Student: The target is an HPt domain-containing protein from Cyclobacteriaceae, possibly just one domain of it. Its site is mostly helical, with a few loop residues, and the binder is a nanobody.

Target sequence: MIQLYADLKQKILEIAEGDEDFYKELTQAIYNGLIELKEVYSQGANEKDDLKIQQIRHKVKPTLMMFEFQTLIDELQLGKEIIESVGFNHEFYAHLEKFNNSLEDAIANTKLLLE

Starting nanobody: EVQLVESGGGVVQPGGSLRLSCAASGFVSKRDILYWYRQAAGIERELIATISHIGKANYVDSVKGRFTISRDNSENTMYLQMNSLRAEDTGLYYCARGNWRRGGYQYWGQGTLVTVSS

Computed backbone of the complex, before any changes:
């Protein structure tokens, strides 16, 4: 668990080229994006709104790829495949529970970098 | 106002290569993330590659080892070198630029069509 985000700070510093203000800006943007992802994805799941889920997935995936949030990327892909094959069924809500746990872990680790 | 224009699409046989370009006009940020997306008929648009302003690139598994994204900040241009093309690579290819504060892309182009068929 801790090893999953052990080099997140270093990945952000690399993109910021050591610029402290840019590092803070990037870290805040990542955090805000993860919070929005959690809120909007859960809302879409509760409403069975595939378009809302597609839109938030497309909005955040570039950031997730750039900073290598691979677990979240894989889980987003799984959710997409479940919706496309069987819709909002029991498999999807099991995925949602796992995804929310993974997302809370990513949020917590990113928040530590803001302090 | 920023405009993005893709070029380099066309018809190629399987195993062939294409090089896509994305030119930006207007004022752009050197710190933007640049992206390539593709969309096949009847399928949701797919992000396939990203590159940061420092040249750090990321790829989805389906294109790793075959596609290379690059950027030339002095010309405000991004490229996608596509090798070993397959029929499943057929689609409309879009470039995009992202605003860091919003966590996503803010501008995109009209797309360039790539068709891989014999």

Tutor: The structures, and every verdict on whether a mutation helps, hurts or leaves binding alone, come from computation rather than measurement. Numbering is sequential along each chain, with no antibody scheme. Each candidate is compared with the parent sequence, the best design so far.

Student: The binder's Tyr59, in CDR2, only grazes target Met65. What does Y59W do?

Tutor: Predicted binding is essentially unchanged, so the parent sequence stays. Trp59 finds no lasting contact, probably because it sits too far out for a larger ring to matter.

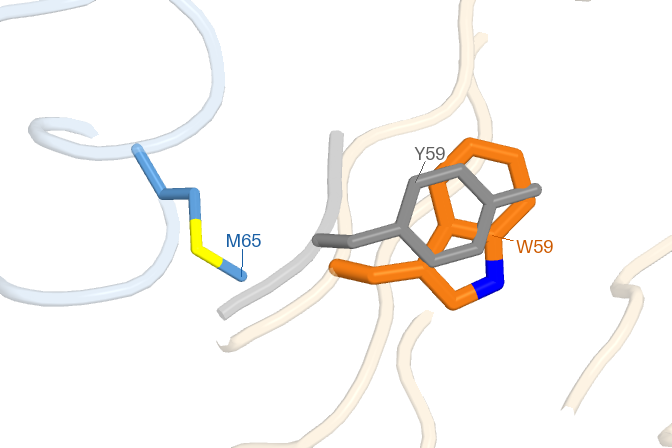
Y59W beside target Met65, with the old side chain gray, the new one orange and the target blue. These views use one predicted model apiece and draw its polar contacts as dashes; the discussion ignores those that don't recur across predictions.

Student: In CDR3, Arg101 lies against target Glu25 and forms a salt bridge with it. What about R101Y?

Tutor: This candidate ranks higher and becomes the parent sequence. Tyr101 still rests on Glu25 and now hydrogen-bonds to it. Apparently a neutral ring can serve here without the charge pair.

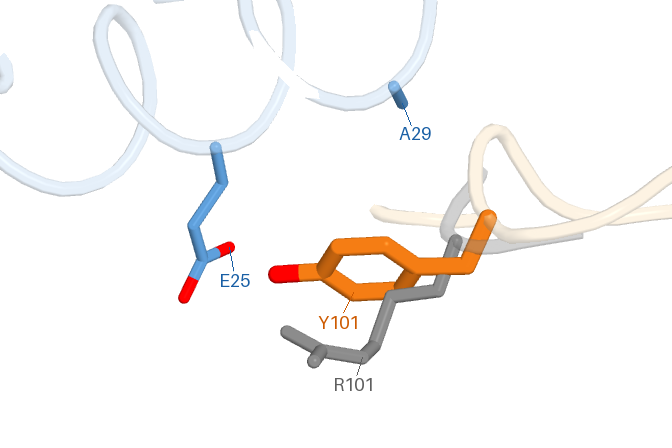
R101Y with target Glu25 and Ala29.

Student: Thr50 in CDR2 touches target Pro62 and Met65. How does T50Y fare?

Tutor: Predicted binding is greatly reduced, and the mutation is dropped. Tyr50 meets target Met65 and Met66 and hydrogen-bonds to the Met66 backbone, but the binder's framework Leu47 loses target Lys61 and Met65. The bulky ring may push the neighboring surfaces apart.

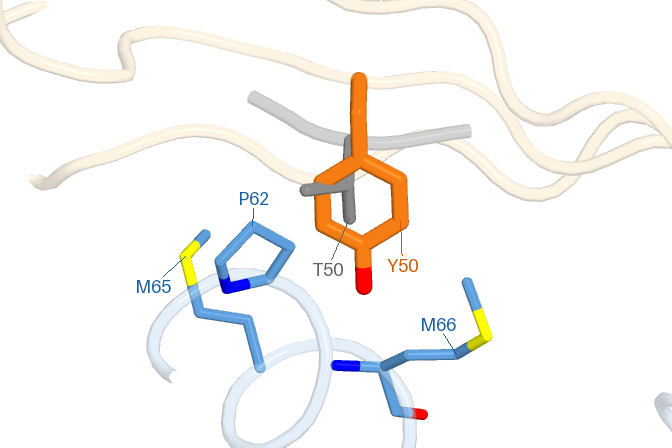
T50Y with target Pro62, Met65 and Met66.

Student: Lys30 in CDR1 has a salt bridge to target Asp19 and leans on Phe22. And K30I?

Tutor: It ranks lower, so lysine stays. The isoleucine has no stable partner. Elsewhere, binder Glu44 gains a hydrogen bond to target Gln54, but binder His53 loses one to Glu17, and binder Leu47 leaves Lys61. Removing an engaged charge pair is the likely cost.

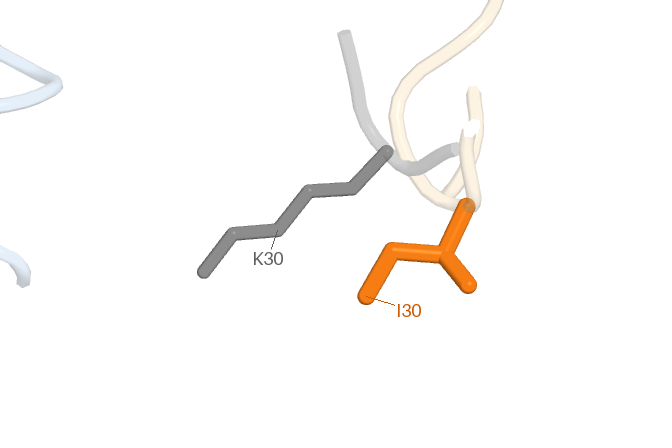
K30I, with the old binder laid onto the new pose and no target residue near enough to draw.

Student: Suppose Y35F, I51L, S52Y and G103M come together. Binder Tyr35 touches target Pro62 and binder Ser52 touches Met66, while the binder's Ile51 and Gly103 only skim Met66 and Lys59, respectively.

Tutor: The set is predicted to impair binding and is discarded. Phe35 keeps Pro62, Leu51 has no regular contact, Tyr52 hydrogen-bonds to the Pro62 and Met66 backbones, and Met103 reaches target Gly33 and Thr63. The pose shifts, perhaps to accommodate the added bulk, though no single mutation can be blamed.

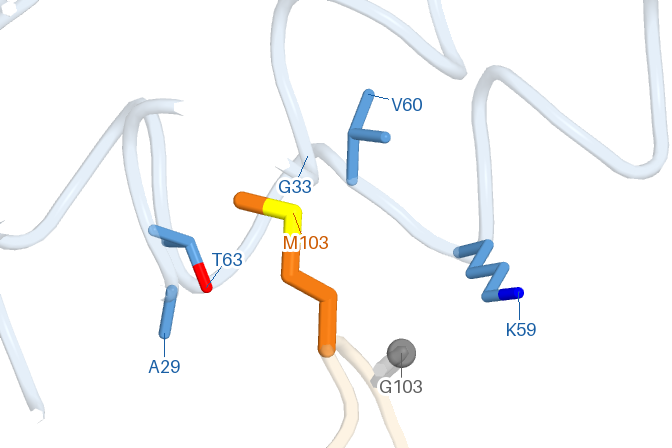
G103M with target Ala29, Gly33, Lys59, Val60 and Thr63.

Student: What about Y35K, T50V, S52F and G104V? The binder's Tyr35, Thr50 and Ser52 together cover target Pro62, Met65 and Met66, and its Gly104 brushes Lys59.

Tutor: That candidate ranks worse and is set aside. Lys35 stays on Pro62, Val50 meets both methionines, Phe52 contacts target Ile15, Met66 and Phe67, and Val104 holds nothing. Binder His53 loses its hydrogen bond to the Ile15 backbone. Crowding at 52 or a charge beside the nonpolar proline could be responsible.

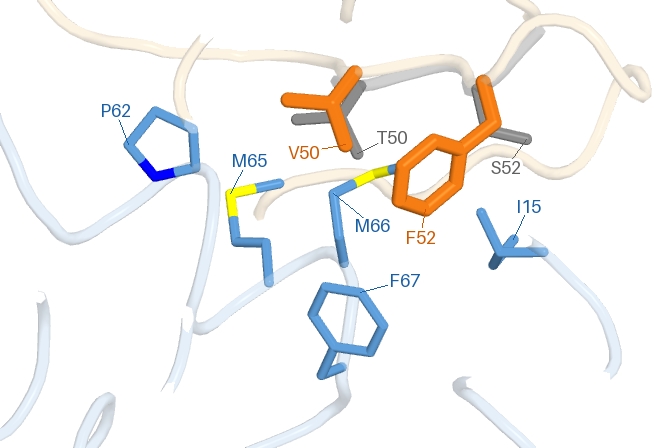
T50V and S52F with target Ile15, Pro62, Met65, Met66 and Phe67.

Student: Consider K30L, R31K, I54R and Y59I. Binder Lys30 and Arg31 pair with target Asp19 and Glu25, respectively, and both touch Phe22. Binder Ile54 lies across target Glu14, Ile15 and Glu17, and Tyr59 grazes Met65.

Tutor: Predicted binding is sharply reduced, so none is kept. Lys31 and Ile59 preserve the old contacts, but Leu30 disengages. Arg54 forms a salt bridge to Glu17 while giving up Glu14 and Ile15, and binder His53 loses its hydrogen bonds to Ile15 and Glu17. The new charge pair seems a poor trade for those losses.

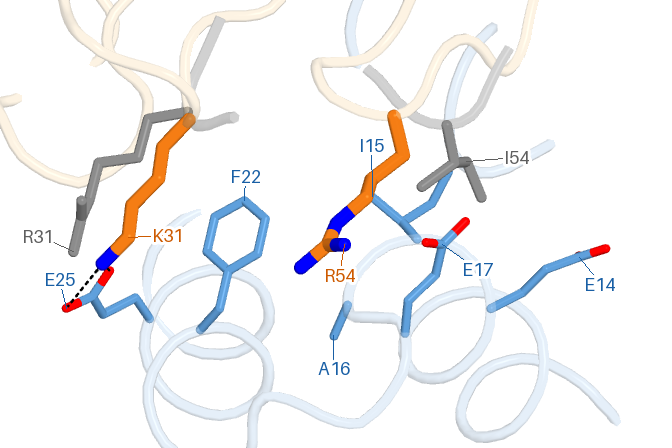
I54R and R31K with target Glu14, Ile15, Ala16, Glu17, Phe22 and Glu25.

Student: And K30A, R31H, I54V and N58F? The first three start from the contacts just described, while Asn58 in CDR2 touches target Met65 and hydrogen-bonds to its backbone.

Tutor: This ranks far lower, and the parent sequence stands. Ala30 makes no lasting contact, His31 retains only target Phe22, Val54 keeps Ile15 and Glu17, and Phe58 covers Met65 and Met66. Losing both CDR1 salt bridges and binder His53's bond to Glu17 plausibly hurts, but the mutations cannot be judged separately.

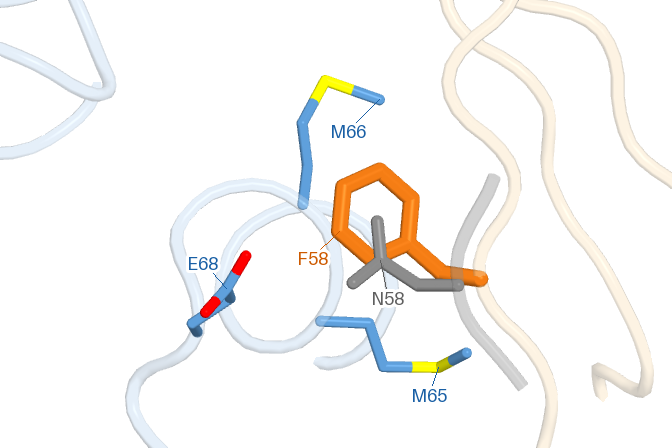
N58F with target Met65, Met66 and Glu68.

Student: Binder Tyr101 rests on target Glu25 and hydrogen-bonds to it. What happens when Y101F removes the hydroxyl?

Tutor: Predicted binding is improved, and Phe101 enters the parent sequence. The ring is modelled in a different spot, among target Ala29, Ile30, Gly33, Val60, Thr63 and Leu64, with a backbone hydrogen bond to Thr63. Without its hydroxyl, it may settle more easily against nonpolar surface.

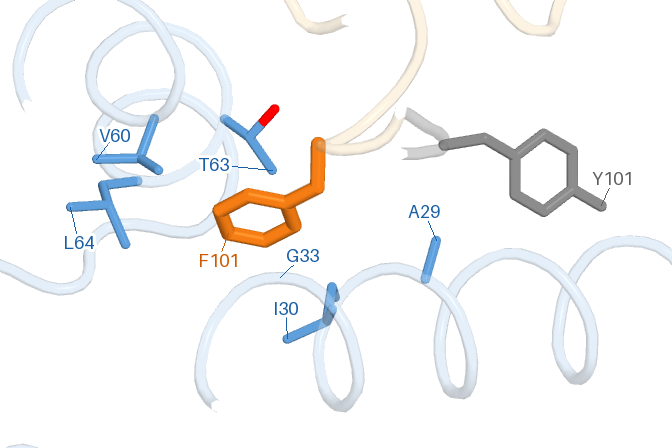
Y101F, with the old binder laid onto the new pose, among target Ala29, Ile30, Gly33, Val60, Thr63 and Leu64.

Student: How about I33L, G98L, G103N and Y105F? Ile33 in CDR1 contacts target Pro62, Thr63 and Met66. In CDR3, Gly103 skims target Lys59, while Gly98 and Tyr105 have no consistent partner.

Tutor: The candidate ranks better, and all four carry forward. Leu33 keeps Pro62 and Met66, Leu98 brushes Thr63, Asn103 hydrogen-bonds to target Asn32, and Phe105 stays free. Framework Tyr37 gains packing against target His58. Binder Arg31 switches from Glu25 to Asp19 as Lys30 lets go of the target. The added contacts may explain the gain, but credit belongs to the group.

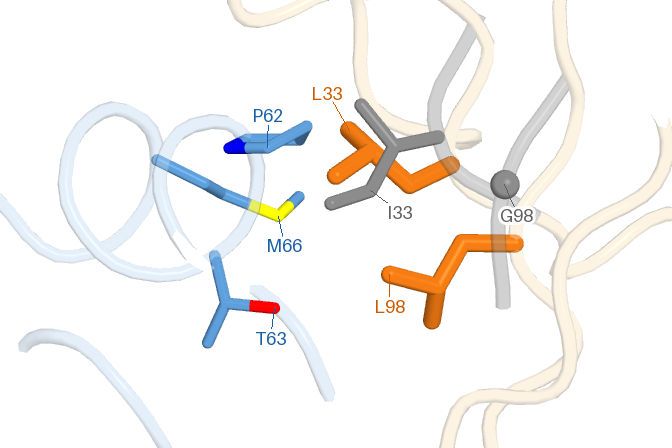
I33L and G98L with target Pro62, Thr63 and Met66.

Student: Binder Asn58 sits against target Met65. What does N58E bring?

Tutor: It ranks about level and is not adopted. Glu58 touches Met65 and Met66 but comes close to target Glu68, and binder Tyr37 loses its hold on target His58. Extra packing may be offset by that loss and by repulsion between the acids.

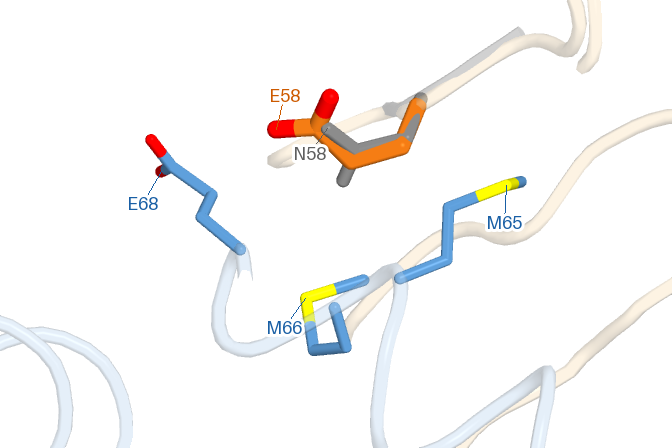
N58E with target Met65, Met66 and Glu68.

Student: Take L33P, L34M, N58F and F105Y. Binder Leu33 touches target Pro62 and Met66, Asn58 touches Met65, and the binder's Leu34 and Phe105 are unengaged.

Tutor: Predicted binding is roughly unchanged, leaving the parent sequence in place. Pro33 keeps only Met66, Phe58 spreads across target Met65, Met66 and Glu68, and Met34 and Tyr105 remain unengaged. Binder Asn103 loses Asn32. Gains and losses may cancel.

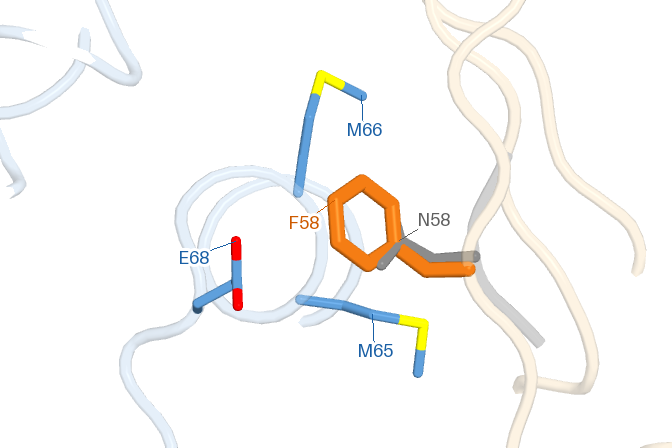
N58F beside target Met65, Met66 and Glu68.

Student: Binder Ser52 lies against target Met66. How does S52F do by itself?

Tutor: It is predicted to impair binding severely, so serine stays. Phe52 reaches target Ile15, Phe22 and Met66, but binder His53 loses Phe22, Trp100 loses Met66 and Asn103 loses its bond to Asn32. The ring probably intrudes on its neighbors' space, which fits both earlier sets with an aromatic here.

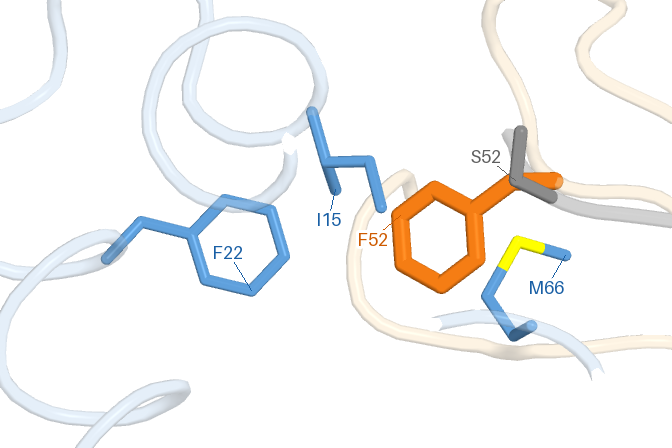
S52F with target Ile15, Phe22 and Met66.

Student: What of K30S, L34M, F101R and F105Y? Of these binder positions, only Phe101 engages the target, now at Phe22 and Glu25.

Tutor: The ranking hardly moves, and the set is not retained. Arg101 forms a salt bridge with Glu25, while the other three stay off the target. The charge pair may make up for the lost ring packing.

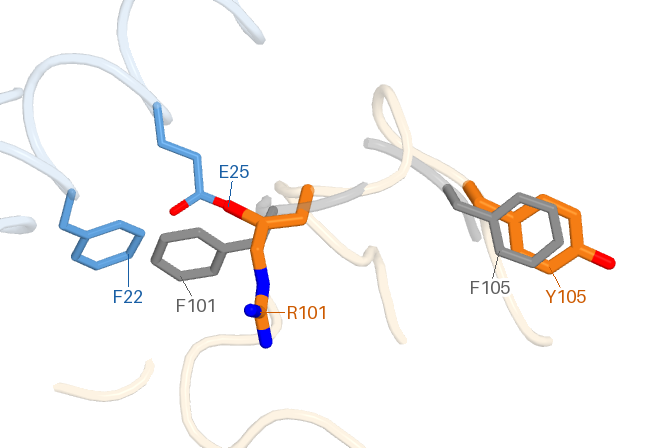
F101R and F105Y with target Phe22 and Glu25.

Student: Where do L33I, Y35P, T50R and L98Y lead? The binder's Leu33, Tyr35 and Thr50 all meet target Pro62, Leu33 also touches Met66, and Leu98 just reaches Thr63.

Tutor: The candidate ranks far worse and is rejected. No reliable pose emerges, so contacts cannot explain the result. On general grounds, a proline could disrupt the nanobody's strand at 35, and a long, charged arginine could fit poorly against this nonpolar patch.

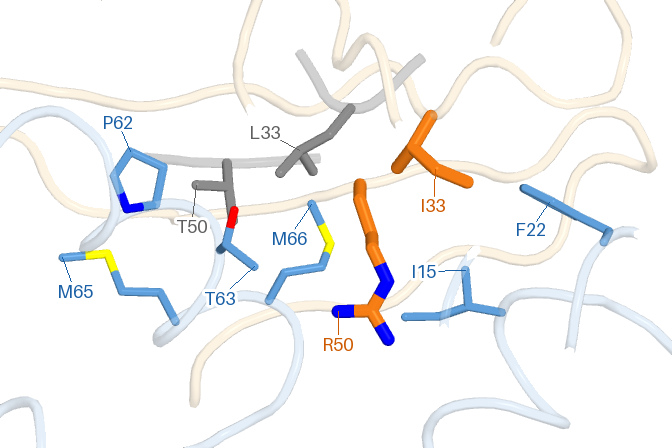
L33I and T50R with target Ile15, Phe22, Pro62, Thr63, Met65 and Met66.

Student: And F101R alone, taking the binder's ring off target Phe22 and Glu25?

Tutor: Predicted binding is about the same, so Phe101 remains. Arg101 again pairs with Glu25. Tyrosine outranks arginine in the starting design, which suggests that the preference for a ring depends on the surrounding binder sequence.

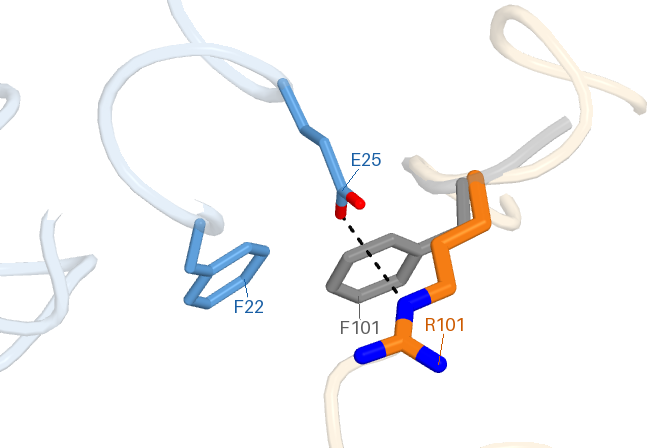
F101R with target Phe22 and Glu25.

Student: Trp100 in CDR3 nestles among target Phe22, Leu26, Ala29, Thr63, Met66 and Phe67. What is the effect of W100S?

Tutor: Predicted binding is strongly reduced, and tryptophan is kept. Ser100 has no persistent contact, binder Tyr37 comes off target His58, and binder Asn103 loses its hydrogen bond to Asn32. Serine is probably too small and polar to fill this largely hydrophobic space.

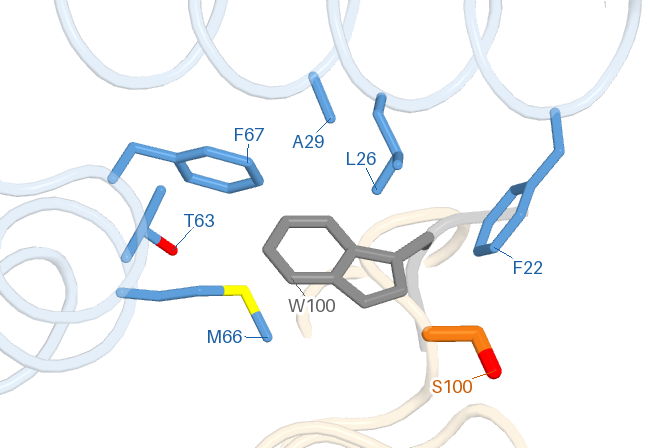
W100S with target Phe22, Leu26, Ala29, Thr63, Met66 and Phe67.

Student: How do K30I, S52A, N58F and F105Y do together? Binder Ser52 touches target Met66 and binder Asn58 touches Met65, while Lys30 and Phe105 are clear of the target.

Tutor: They are predicted to improve binding, and all four join the parent sequence. Ala52 stays on Met66, Phe58 covers target Met65, Met66 and Glu68, and Ile30 and Tyr105 remain free. Binder Lys56 picks up target Glu14, though Trp100 leaves Met66. More nonpolar surface against the methionines may help, but no mutation is isolated. K30I is presumably tolerated now because the lysine has no salt bridge to lose.

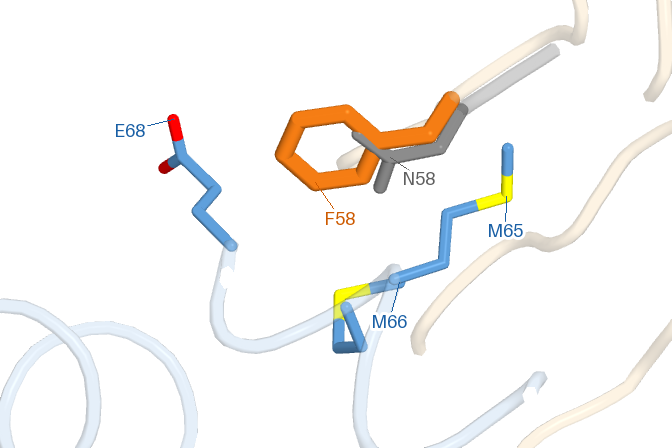
N58F next to target Met65, Met66 and Glu68.

Student: What about Y35I, T50W, H53M and W100F? Binder Tyr35 and Thr50 touch target Pro62 and Met65, respectively. His53 in CDR2 lies on target Ile15 and Phe22, hydrogen-bonding to Glu17 and the Ile15 backbone. Binder Trp100 contacts Phe22, Leu26, Ala29, Thr63 and Phe67.

Tutor: This ranks much lower, so the parent sequence holds. Ile35 keeps Pro62, and Trp50 meets Pro62 and Met65. Met53 preserves the packing but neither hydrogen bond, while Phe100 gains Met66 and gives up Phe22 and Phe67. Bulk at 50, missing polar bonds at 53 and a smaller ring at 100 could all contribute.

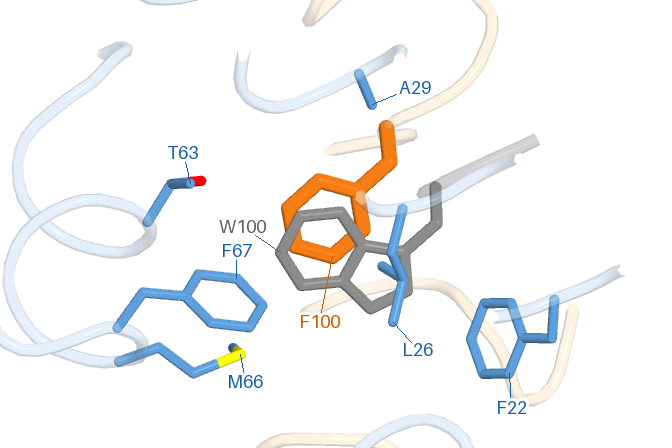
W100F with target Phe22, Leu26, Ala29, Thr63, Met66 and Phe67.

Student: Which design comes out best overall?

Tutor: The one carrying K30I, I33L, S52A, N58F, G98L, R101F and G103N, with position 105 back to tyrosine. It ranks far higher than the start, and its interface is predicted with confidence.

Final nanobody: EVQLVESGGGVVQPGGSLRLSCAASGFVSIRDLLYWYRQAAGIERELIATIAHIGKAFYVDSVKGRFTISRDNSENTMYLQMNSLRAEDTGLYYCARLNWFRNGYQYWGQGTLVTVSS

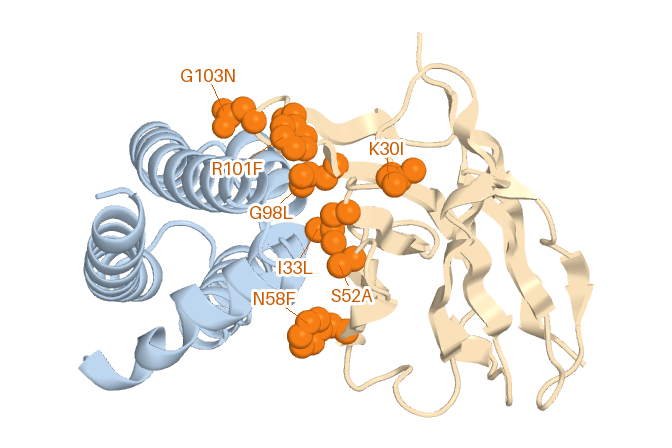
The whole final complex, with the target pale blue, the binder pale orange and side chains that differ from the start as orange spheres.

Student: So what does this target want from a binder?

Tutor: The predictions favor a hydrophobic center, with tryptophan at binder position 100 against target Phe22, Leu26 and Phe67. Phenylalanine suits 101, though arginine can match it. The binder's Leu33, Tyr35, Leu47 and Phe58 cover the target's Pro62, Met65 and Met66 patch, alongside small residues at 50 and 52.

Around that center, they favor keeping the polar contacts: binder His53 with target Ile15 and Glu17, Arg31 with Asp19, Lys56 with Glu14 and Glu68, and Asn103 with Asn32. Binder Ile54 adds packing on target Ile15, and the binder's Tyr37, Glu44 and Gln106 gather around target His58, though these contributions are not tested singly.

They argue against bulky side chains at binder positions 50 and 52, against shrinking Trp100, and against removing a CDR1 positive charge while it pairs with a target acid.